Q: The target is a porin family protein from Bacteroidota, possibly one domain of it: MMKKLLFTAFLLAGTVFCNAQETKFGVKAGVDLATAKVKFAGTTTSASETGFFVGGFANIGISEQFSVQPEVLYVAIKDFNFLSVPILAKYSVSKEFGILAGPSLNYLLDAEEDEFKLNIDFGASYDVTEEIEVNAKYSLGMGDVSISGIFIGAGYKF

The starting design is an 80-residue minibinder: SPEEPKEDLIAFIMIVSEPAVFMAVVLAEMGGEEEKEEAKRDVEDVIENLERAIEELGEGTEPLKQLLTTVRLIYEYALN

Where do they meet?

A: Binder helices 1 and 3 flank the target's largely hydrophobic N-terminal helix, from K4 to N19. Helix 1 also lies across target strands bearing F66, I87, P103 and L118. All structures and outcomes here are computed predictions, with nothing measured in the lab. Each trial is compared with the incumbent, the best design so far.

Q: What happens with the binder swaps D8L, M23R and Y77F?

A: The modelled interface deteriorates sharply, and no reliable pose emerges. Leucine cannot keep D8's hydrogen bond to target S63, and arginine brings charge where M23 rests on the target's nonpolar P103, L118 and I120. Either could hurt, but the three swaps are not separated.

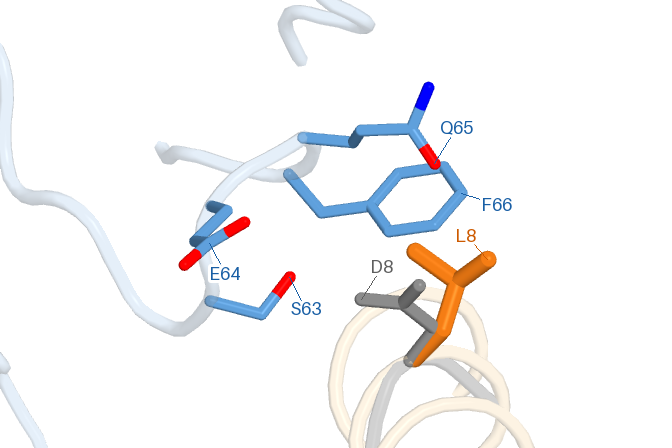
Binder swap D8L is shown with the old side chain in gray, the new one in orange, and target S63, E64, Q65 and F66 in blue. Each close-up shows one of several predicted models, with close polar atoms joined by dashes; the text follows the consensus of the predictions, so the two can differ.

Q: What about E29K?

A: It ranks far lower. Both side chains touch target M1 and K4, but glutamate forms a salt bridge with K4, whereas lysine sets two positive charges together. Repulsion is the likely cause, and binder I15, P19 and V21 lose contacts too.

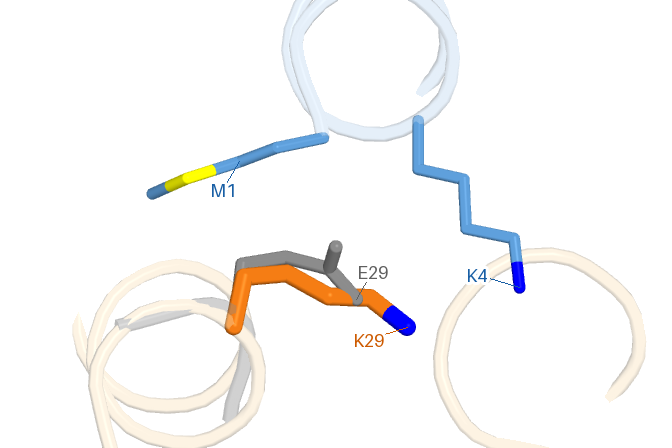
E29K is shown beside target M1 and K4.

Q: How do D8K, E18L and V26Y fare together?

A: They are predicted to be very damaging, leaving the binder's placement uncertain. D8's bond to target S63 is again at stake, and tyrosine may crowd V26's place among target L5, L105 and L118. The effect of E18L, facing target L12 and V16, cannot be singled out.

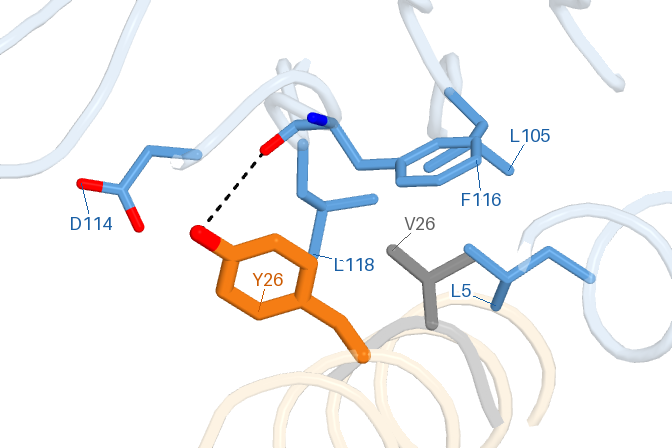
V26Y is shown with target L5, L105, F116 and L118.

Q: And A11I, P63H and I74L?

A: That variant ranks far worse and has no dependable pose. In the incumbent, A11 sits against target I62 and F66, P63 against target N19, and I74 against target T8, L11 and L12. Altered size or shape could disturb any of these fits.

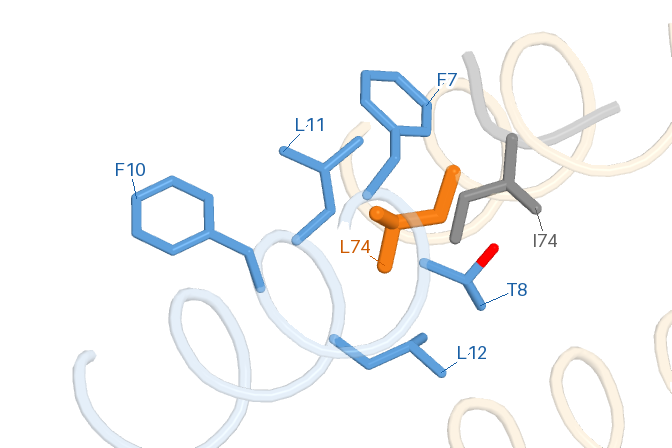
I74L is shown with target F7, T8, L11 and L12.

Q: What does E18I do alone?

A: The modelled interface improves, making this the incumbent. Isoleucine touches target L12 and V16, as glutamate does, although binder V21 eases away from L12. A branched hydrocarbon probably suits this greasy patch better than a carboxylate, which is costly to take out of water.

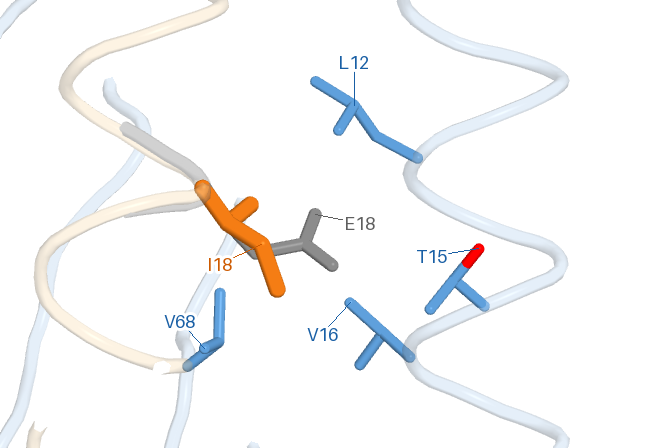
E18I is shown with target L12, T15, V16 and V68.

Q: With I18 in place, what about P63S?

A: It is predicted to be severely damaging. Proline in binder helix 3 touches target N19, while the serine variant cannot be placed with confidence. The ring may supply both a contact surface and useful backbone rigidity.

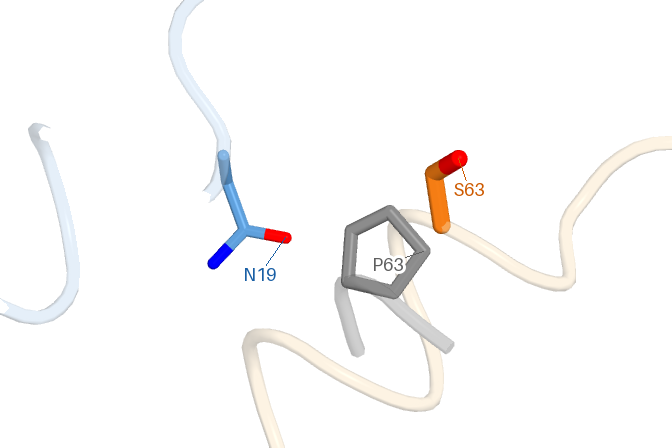
P63S is shown next to target N19.

Q: How does V26A fare?

A: It ranks far lower, with no trustworthy pose. Valine reaches target L5, L105 and L118, linking the target's helix and strands. Alanine's single methyl group presumably gives too little support there, at least in this incumbent.

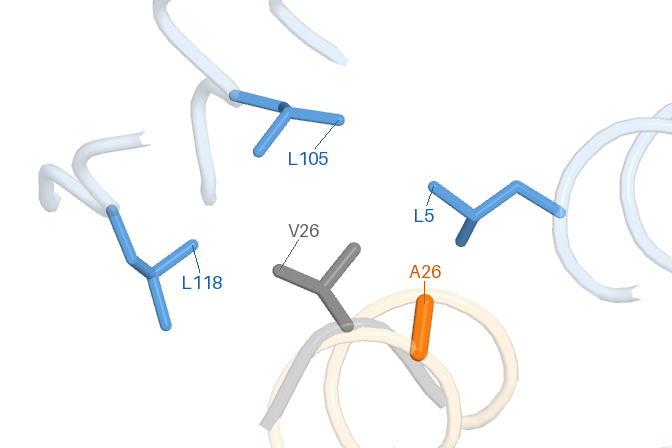
V26A is shown with target L5, L105 and L118.

Q: And L73I?

A: The swap is predicted to be tolerated, with no real gain, so it is not kept. Isoleucine retains leucine's contact with target L11 and also reaches F7. Either hydrophobic shape seems adequate.

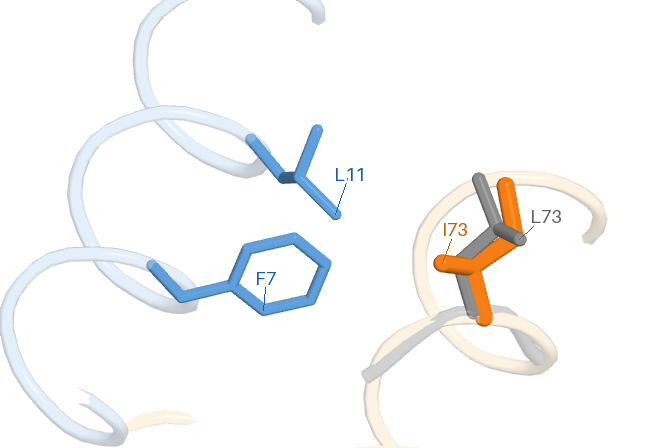
L73I is shown beside target F7 and L11.

Q: What comes of V21F?

A: The modelled interface deteriorates badly. Valine only grazes target L12, while phenylalanine presses against it. Binder M14, F22 and I74 gain contacts, but P19 loses target I87. The large ring may shift helix 1 on the strands, though the contacts alone hardly explain so large a drop.

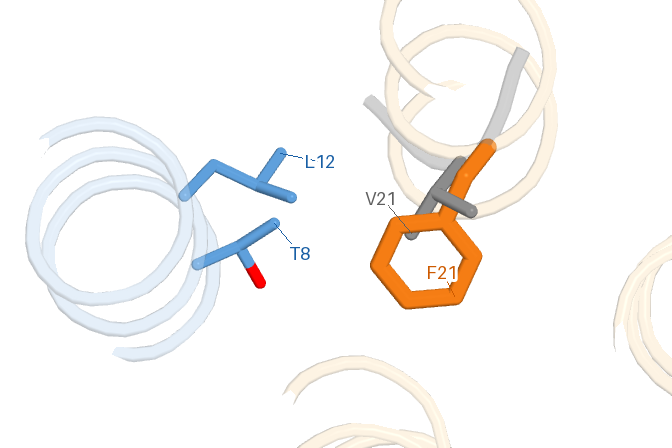
V21F is shown with target T8 and L12.

Q: What about E7A, D42T and T70N?

A: The combination ranks lower. Binder positions 7 and 42 have no stable target contact before or after in this comparison. At 70, asparagine keeps the hydrogen bond to target T15, adds one to the L11 backbone and gives up touching L12. These contacts do not reveal which swap costs the most.

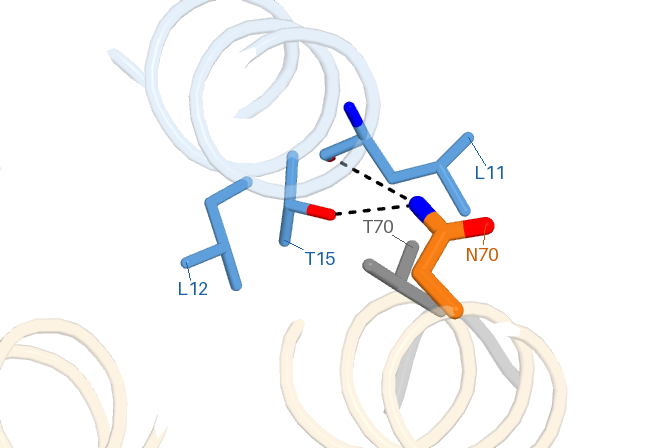
T70N is shown with target L11, L12 and T15.

Q: And E4A, V26A and T70N?

A: Together they are predicted to be advantageous, and all three join E18I in the incumbent. N70 again bonds to target T15 and the L11 backbone. A26 loses target L105 and only brushes L5 and L118, while binder E29 gains a hydrogen bond to the target's M1 backbone. Binder V21 and I74 pick up target L12 and F7, respectively.

Position 4 has no persistent contact before or after, although E4 lies near target E64 in the starting design, so removing its charge might help. Since V26A alone ranks far worse, its effect evidently depends on the accompanying swaps, and none can take sole credit.

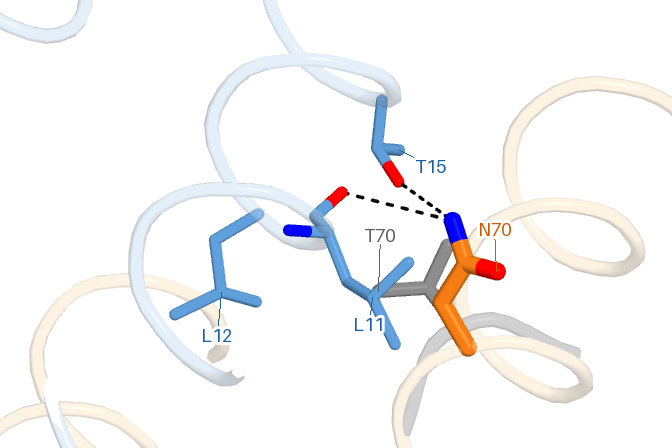
T70N is shown alongside target L11, L12 and T15.

Q: How do F12V, L27K and Y77R compare with that incumbent?

A: They rank about level and are not carried forward. The smaller V12 still touches target F66, and K27 rests on target L118, which leucine only skims. R77 keeps target F7 but loses K4. The hydrocarbon stems of lysine and arginine may serve as packing surfaces here.

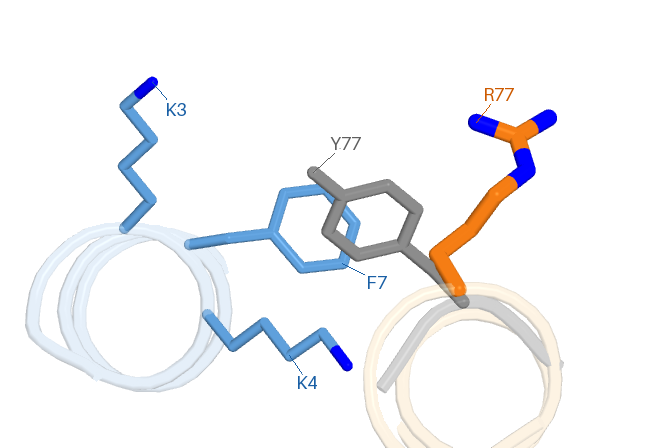
Y77R is shown with target K3, K4 and F7.

Q: What does E7A do by itself?

A: It ranks far worse, and its pose is unresolved. In this incumbent E7 hydrogen-bonds to target Q21, which alanine's side chain cannot do. That suggests a polar anchor. E7A may also have contributed to the earlier decline with D42T and T70N, although the bond is not steady in that comparison.

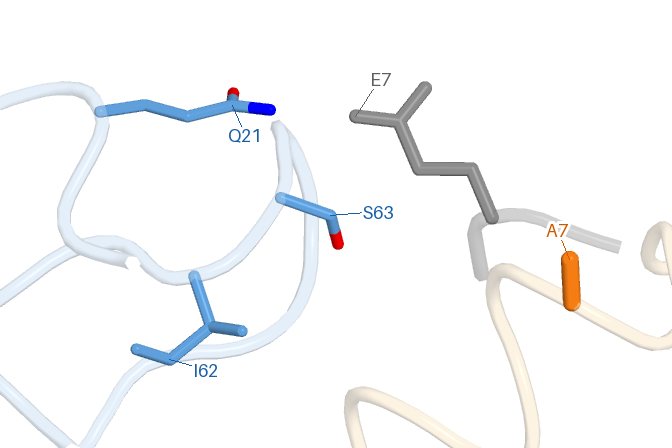
E7A is shown with target Q21, I62 and S63.

Q: What about A11I, L67Q and A78D?

A: The set is predicted to be highly damaging, with no convincing pose. Isoleucine adds bulk where A11 meets target I62 and F66, glutamine makes L67's contact with target T15 polar, and aspartate puts charge where A78 touches target K4. Both trials containing A11I fare badly, which hints at crowding, but neither isolates it.

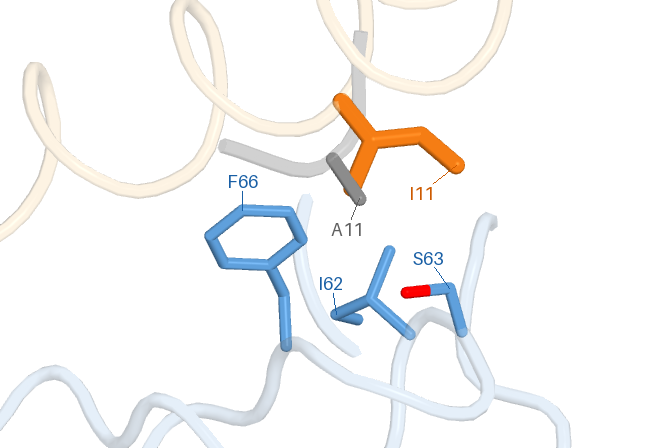
A11I is shown with target I62, S63 and F66.

Q: And Y77F on its own?

A: The ranking is essentially unchanged, so tyrosine stays. Phenylalanine keeps the contacts with target K4 and F7, suggesting that the hydroxyl is dispensable. That points toward D8L or M23R in the first trial, albeit on a different background.

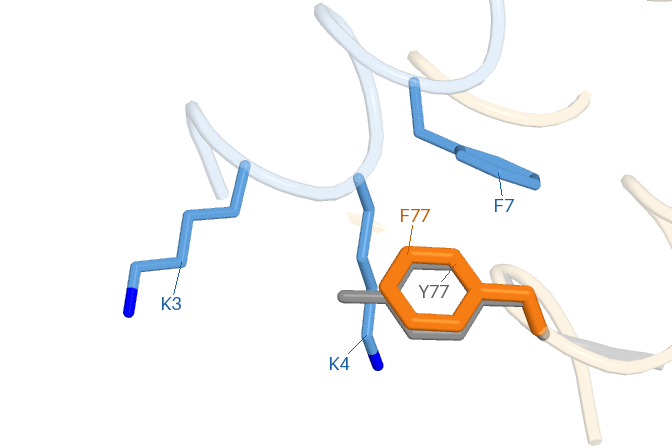
Y77F is shown beside target K3, K4 and F7.

Q: What is the result of L27Y?

A: It is predicted to be tolerated, leaving the incumbent in place. Tyrosine makes fuller contact with target L118 than leucine does. As with lysine, that extra contact brings no evident benefit.

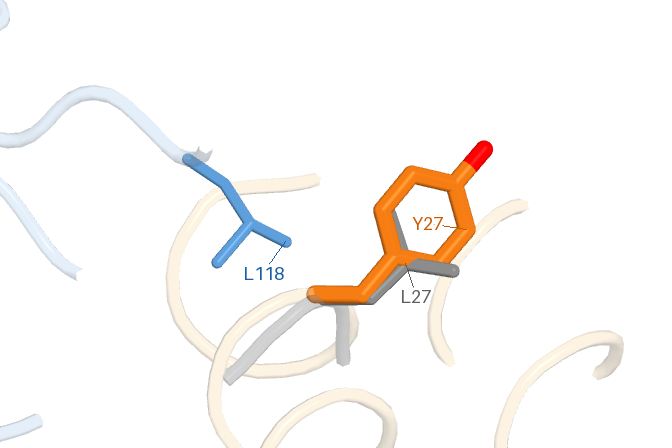
L27Y is shown next to target L118.

Q: How about E7A, V25L and L67S?

A: The modelled interface deteriorates greatly. A7 loses the bond to target Q21, L25 keeps target T8 but loses L5, and S67 scarcely reaches target T15. Binder E29 also loses its bond to the target's M1 backbone. E7A could account for the drop alone, so the other two swaps cannot be judged.

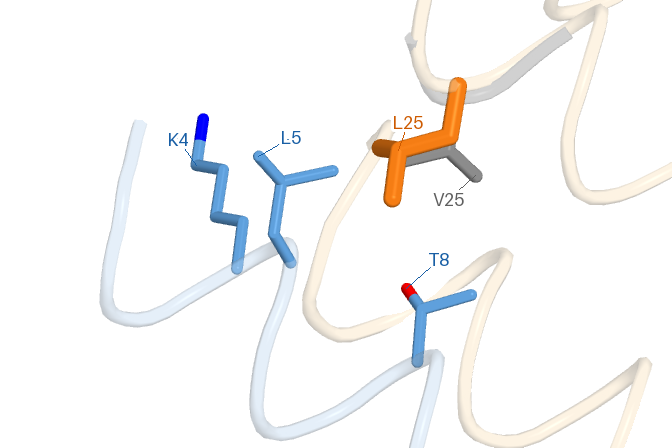
V25L is shown with target K4, L5 and T8.

Q: Which design ranks best overall?

A: The one carrying E4A, E18I, V26A and T70N ranks far higher than the start and has a confidently predicted interface. Its sequence is: SPEAPKEDLIAFIMIVSIPAVFMAVALAEMGGEEEKEEAKRDVEDVIENLERAIEELGEGTEPLKQLLTNVRLIYEYALN

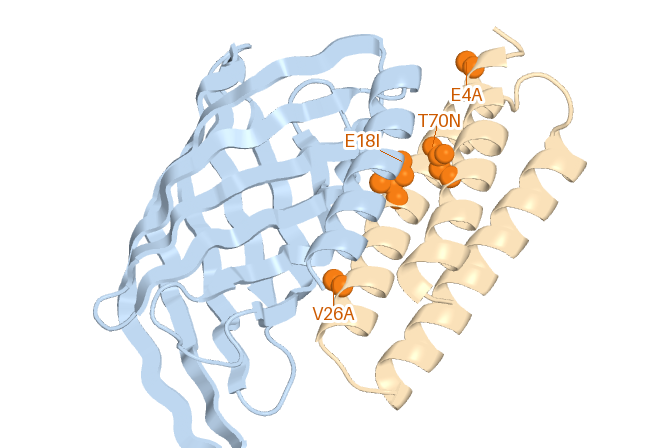
The whole final complex is shown with the target in pale blue, the binder in pale orange, and side chains that differ from the start as orange spheres.

Q: So what does this target want from a binder?

A: The predictions favor a hydrophobic face with polar anchors at its edges. Binder I15, P19, F22, M23 and M30 cover the target strands, while I18, V21, V25, L67 and I74 line the target helix. The clearest single gain is isoleucine in place of glutamate at 18, against target L12 and V16.

Among polar contacts, they favor glutamate at binder 7 for target Q21 and at 29 for target K4. The best design also bonds D8 to target S63 and N70 to target T15 and the L11 backbone, though neither is tested alone. Binder positions 27, 73 and 77 accept other sizeable side chains without predicted gain.

The predictions argue against lysine at binder 29, alanine at 7, a bulky ring at 21 and replacing proline at 63. Alanine at 26 is favored only alongside E4A and T70N, so those swaps are best kept together.